# Side-chain choices in a minibinder against a DUF4142 protein

The target is a bacterial DUF4142 domain-containing protein.

Target sequence: MARIHKLSVLAALFSALPLAASAQAIPLTDPQIAAIVVTANQVDIDAGKLAENMTHTKPVKNFAALMVTDHTNVNKSAVALATKLNLKPETNPTSDALKKEGDDNVAALKVLKGHAFDKAYVDHEVTYHQQVIDAMDKTLIPSAKNDELKALLVKVRPAFVAHLEHARALQSTLGGGGEKKAY

Starting binder sequence: MSQLEEQKQTLQSMIRELRLLIEEYESVVEGGGSRREKRIVFRVIIRTAIRIAVKFIQYVRDVIEAIRRSQ

A model of the two together, with the target as the first chain:
């Protein structure tokens, strides 16, 4: 018995599980890492643009606008570096999974409004940023061969951690169990 | 030089985020938020401020090194 109200929770849980483990029996190449970085940022830009337009909650709108700005800037840096290094981003199972999970999240969000929209957006942002940080730590940074590519990942990581903690704080004020997520 | 500009943009973004977090804290206080809600947002403010300070020191060090190399 599938109920529409549970779809957004299931989509958020889906985005958590398969990202790094299934695709990485073979080390990622620098072109594949570039594709993963660009895709991961674009997924969050798309979700942020939707949330910026749909939410009427000022802290959620401000957070969404920040996600659009910050991830756009990281993508510009990633594309500029790839161009400098003659790295052509190469799509791969990980970038494909990111895109699919992002599109599914946007689709699930589009049928929600008000507090349900805000909660679903912010809950997913928490899960998504945790997954990306974990992938950076366990897979992307260790696999990067070019020193400048590795340095870009290391340099942007603190901003992604700040995004995660901001999302968790916002989650707590929306009533999504935030008091039990104390660090 | 483009690495310095990237670090500057990252730092500016984190400062912008800190301002938004302070606005959230003020909103929670004005809205009668629980002590736990206020504490959670405040801890994130403090951690973000520390990350900004660390990043700023790294940026200043890199600027100084770039100047030394240009001489």
């Amino acid at each position: 018995m599938a109920r529409i109200h549970k779809l957004s929770v299931l989509a958020a849980l889906f985005s958590a599980l398969p990202l790094a483990a299934s695709a990485q029996a073979i080390p990622l190449t620098d072109p594949q890492i570039a594709a993963i970085v660009v895709t991961a940022n674009q997924v969050d830009i798309d979700a942020g643009k939707l949330a910026e337009n749909m939410t009427h909650t000022k802290p959620v709108k401000n957070f969404a606008a920040l996600m659009v700005t910050d991830h756009t800037n990281v993508n510009k840096s990633a594309v500029a570096l790839a161009t400098k290094l003659n790295l052509k981003p190469e799509t791969n199972p990980t970038s494909d999974a990111l895109k699919k999970e992002g599109d599914d999240n946007v689709a699930a969000l589009k049928v929600l409004k008000g507090h349900a929209f805000d909660k679903a957006y912010v809950d997913h942002e928490v899960t998504y940023h945790q997954q990306v940080i974990d992938a950076m730590d366990k897979t992307l940074i260790p696999s990067a061969k070019n020193d400048e590519l590795k340095a870009l990942l290391v340099k942007v990581r603190p901003a992604f951690v700040a995004h995660l903690e901001h999302a968790r704080a916002l989650q707590s004020t929306l009533g999504g169990g935030g008091e039990k997520k104390a660090y | 030089m483009s690495q310095l500009e990237e670090q500057k943009q990252t730092l500016q973004s984190m400062i912008r985020e800190l301002r938004l977090l302070i606005e959230e804290y003020e909103s929670v206080v004005e809205g009668g938020g629980s002590r736990r809600e206020k504490r959670i947002v405040f801890r994130v403010i403090i951690r973000t401020a520390i990350r900004i300070a660390v990043k700023f020191i790294q940026y200043v060090r890199d600027v100084i090194e770039a100047i030394r190399r240009s001489q």

All structures and binding changes described here are computational predictions, not experimental observations.

## Helix 2 and the end of helix 1

The first step, R47M in binder helix 2, scored far below the starting design. R47 had formed a salt bridge with target E165, and with methionine the binder could not be placed reliably. Losing that charge pair probably contributed.

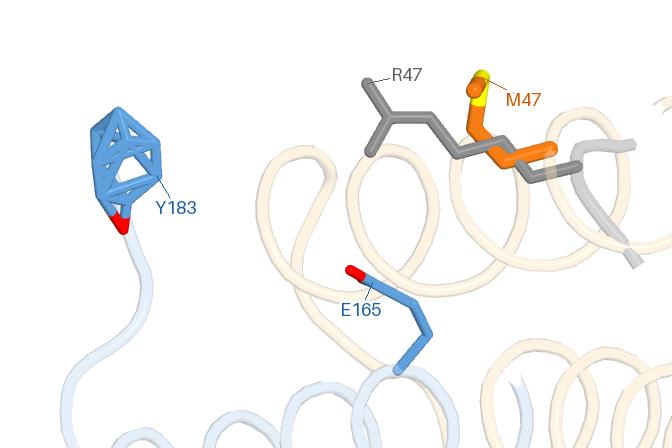
R47M near target E165 and Y183, with the old side chain in gray, the new one in orange and target residues in blue. Only one of the repeated predictions is pictured each time, with dashes for its possible hydrogen bonds; some don't hold up in repeat predictions, and the text doesn't count them.

S27E, late in binder helix 1, scored above the starting design and was kept. Serine had made no lasting contact, whereas glutamate formed a salt bridge with target K58. The gain may have come from reaching the target at all, rather than from charge specifically.

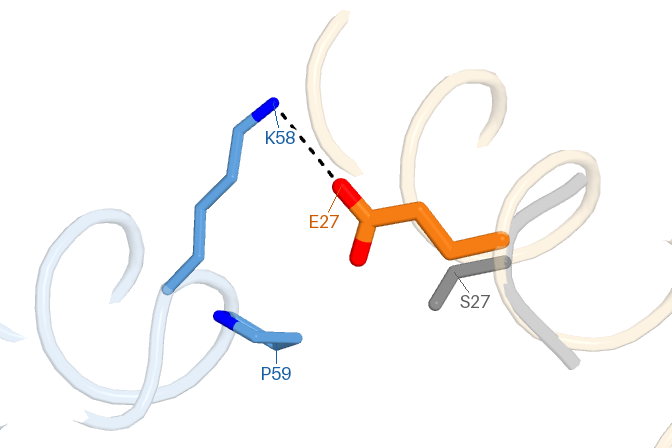
S27E with target K58 and P59.

With V44R in helix 2, the binder fell far below the best design so far. Valine had rested against target E165, and the variant had no dependable binding arrangement. Although arginine can pair with glutamate, it was probably too bulky here.

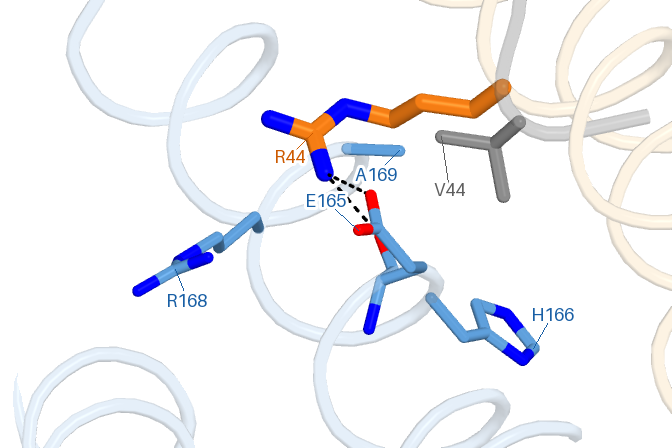
V44R with target E165, H166, R168 and A169.

## Along the face of both helices

The helix 1 replacement L21Q also scored far below the best design so far. Leucine had lain against target H166, while glutamine left the binder's placement uncertain. The histidine ring seemed to favor a nonpolar neighbor at this position.

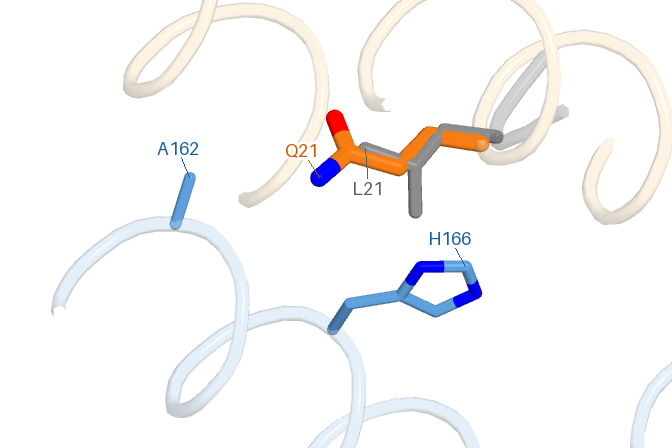
L21Q with target A162 and H166.

Q9M, earlier in helix 1, came in below the best design so far. Glutamine had only grazed target N73 and S77, and methionine settled against N73. These contacts did not clearly explain the loss, though a polar patch may suit a polar side chain.

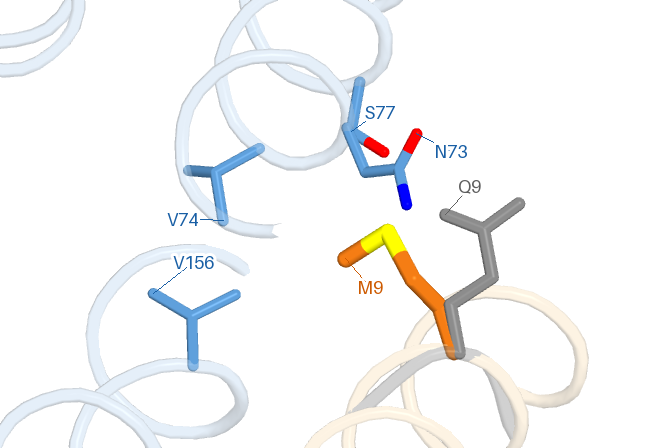
Q9M with target N73, V74, S77 and V156.

The next step, R51D in helix 2, scored below the best design so far. Arginine had leaned on target V161 and formed a salt bridge with target E165. Aspartate, shorter and negative like E165, held neither contact, which likely explains the decline. Elsewhere, binder T10 and K55 met target P158, but binder E6 lost a hydrogen bond to target S77, and binder M14 lost contact with target A159.

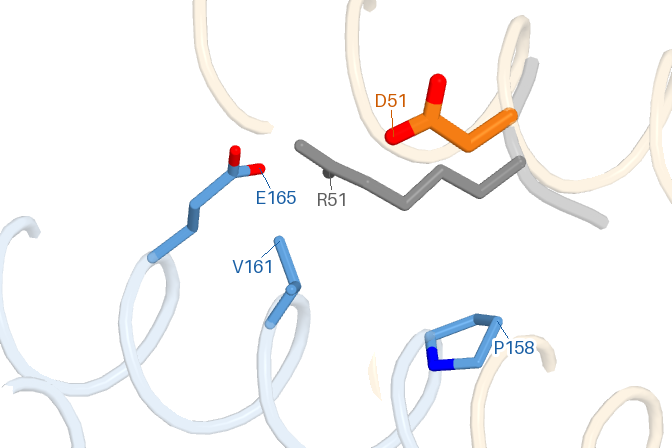
R51D with target P158, V161 and E165.

S13P, midway along helix 1, landed far below the best design so far. Serine had hydrogen-bonded to target D70, and no convincing complex emerged with proline. Proline lacks both the hydroxyl and the backbone NH that supports a helix, so either loss could have mattered.

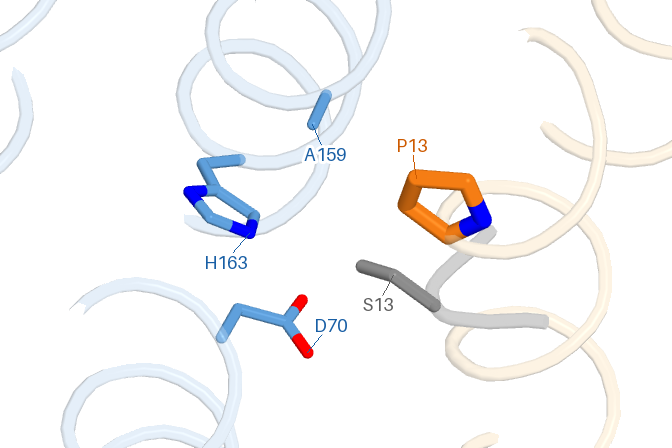
S13P with target D70, A159 and H163.

## Facing the target helix from A151 to T173

E24H in helix 1 scored above the best design so far and was carried forward with S27E. Glutamate had touched target P59 and H166, hydrogen-bonding to the latter. Histidine kept P59 but traded H166 for target L170 and T173, with a hydrogen bond to T173. A ring with polar atoms plausibly suited this partly nonpolar patch. Binder E27 and R47 also gained packing against target P59 and E165, respectively, while binder E6 and I40 lost theirs against target L152 and A169.

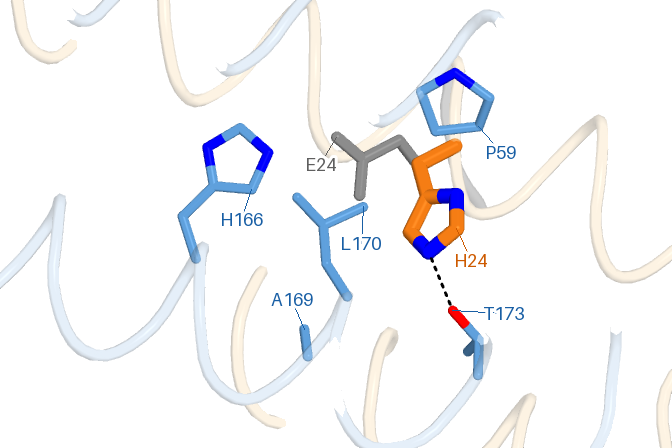
E24H with target P59, H166, A169, L170 and T173.

Q3W, at the start of helix 1, scored about level with the best design so far and was not kept. Glutamine had lain against target K155 and hydrogen-bonded to it. Tryptophan lost that bond but touched target A151 as well as K155, so the added packing may have offset the loss.

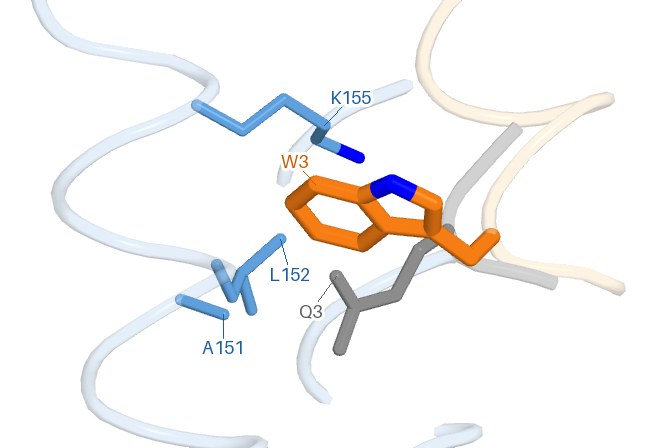
Q3W with target A151, L152 and K155.

The replacement E17T, in the middle of helix 1, lifted the binder above the best design so far and was retained. Glutamate had contacted target L66, A162, H163 and H166, with a hydrogen bond to H166. Threonine touched only A162 and H166. Fewer contacts may have been a fair price for removing a charge from a snug site, especially as E17 had sat near the negative target D70 in the starting design. Meanwhile, binder E6 gained contact with target L152 and K155, binder Q9 met target N73, and binder Q3 lost its hydrogen bond to K155.

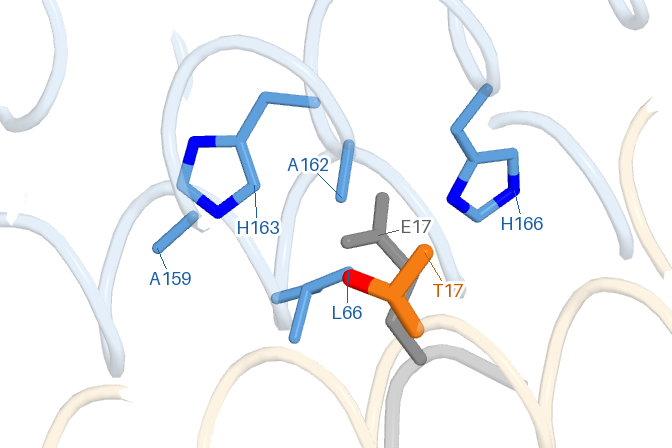
E17T with target L66, A159, A162, H163 and H166.

Back in helix 2, R47S scored below the best design so far. Serine hydrogen-bonded to target E165 but gave up arginine's packing and salt bridge, and binder Q9 lost its contact with target N73. Together with R47M, this suggested that a neutral polar group only partly substitutes for a positive charge here.

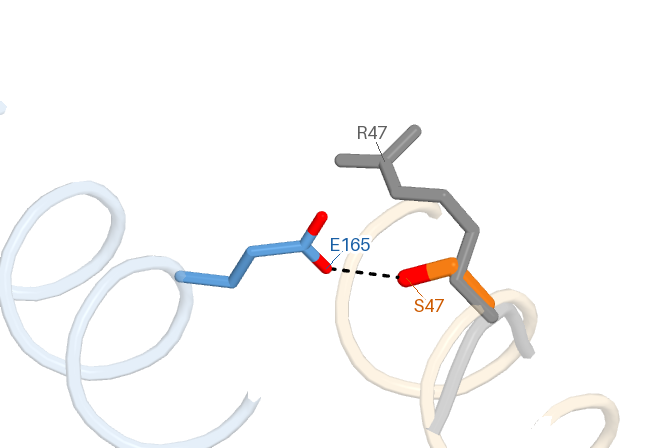
R47S with target E165.

## The two ends of helix 1

Q3K dropped the binder far below the best design so far. Glutamine had been resting on target A151 and K155, and lysine kept only K155. Since neutral tryptophan had been tolerated, repulsion between the two lysines is a plausible cause.

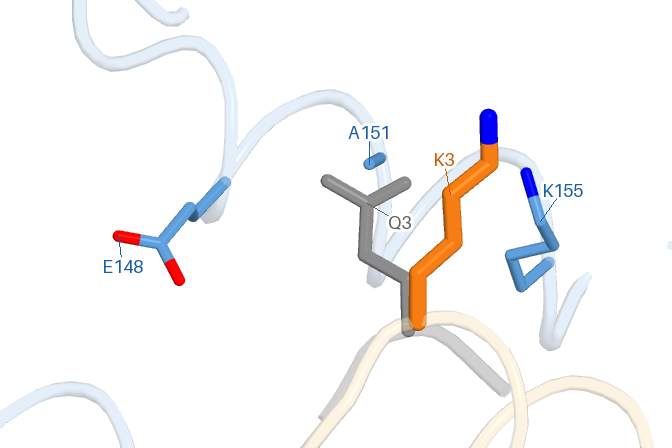
Q3K with target E148, A151 and K155.

At the opposite end, E27D scored roughly even with the best design so far and was not adopted. Glutamate had packed against target K58 and formed a salt bridge with it, while the shorter aspartate merely brushed target K58 and P59. The bridge therefore appeared dispensable in this design.

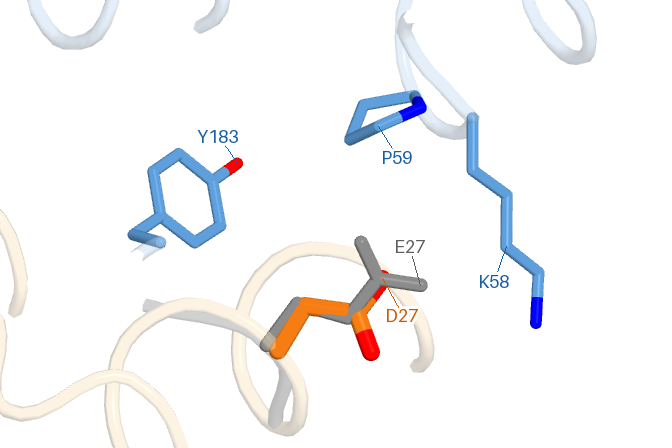
E27D with target K58, P59 and Y183.

E27V likewise came out about equal to the best design so far, so glutamate stayed. Valine exchanged the salt bridge for nonpolar contact with target P59. With three different side chains scoring alike, the contacts did not fully explain the earlier gain over serine.

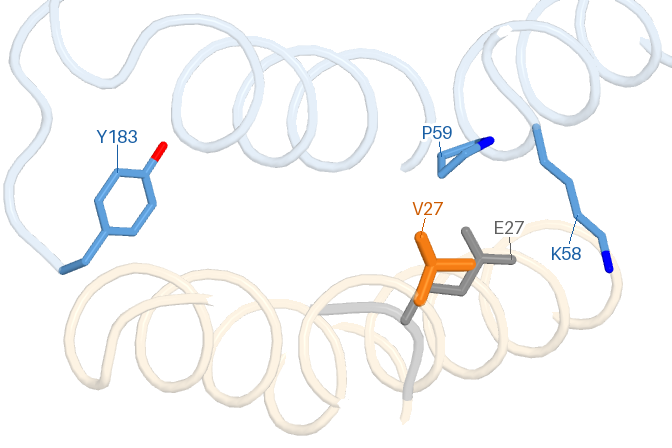
E27V with target K58, P59 and Y183.

E6I, early in helix 1, scored above the best design so far and was kept. Both side chains lay against target L152 and K155, but isoleucine probably better matched the leucine and the hydrocarbon stem of the lysine. Binder Q3 also gained hydrogen bonds to K155 and the backbone of target E148, while binder M14 lost contact with target A159.

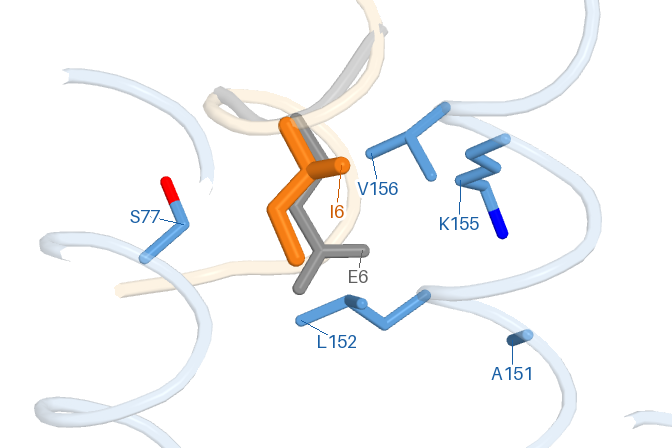
E6I with target S77, A151, L152, K155 and V156.

## The whole interface

The best design overall combined E6I, E17T, E24H and S27E. It scored far above the start, and its interface was predicted with confidence.

Final binder sequence: MSQLEIQKQTLQSMIRTLRLLIEHYEEVVEGGGSRREKRIVFRVIIRTAIRIAVKFIQYVRDVIEAIRRSQ

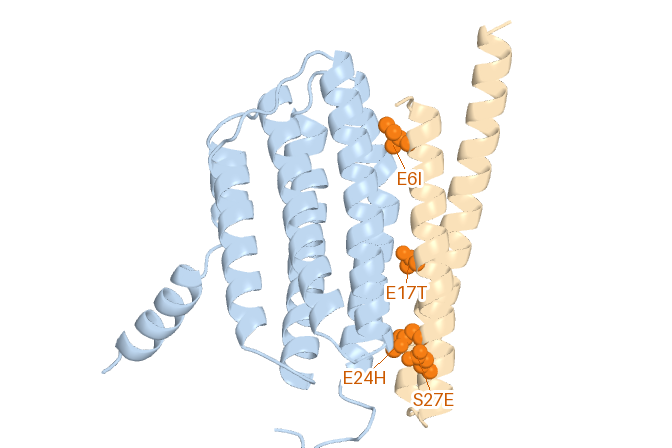
The final complex, with the target in pale blue, the binder in pale orange and side chains that differ from the start as orange spheres.

Along binder helix 1, the predictions favor nonpolar side chains at position 6, against target L152 and K155, and at position 21, against target H166. They prefer a compact, neutral threonine at 17 and a histidine at 24 that reaches target L170 and T173. Glutamine suits position 9 and serine suits 13, while 27 accepts glutamate, aspartate or valine. Binder R16 and L20 also contact the target, but were never varied.

On helix 2, the predictions favor arginines at 47 and 51, both paired with target E165, and a small nonpolar residue at 44. For predicted binding, the changes to avoid are removing either of those positive charges, or introducing arginine at 44, lysine at 3, proline at 13 or glutamine at 21.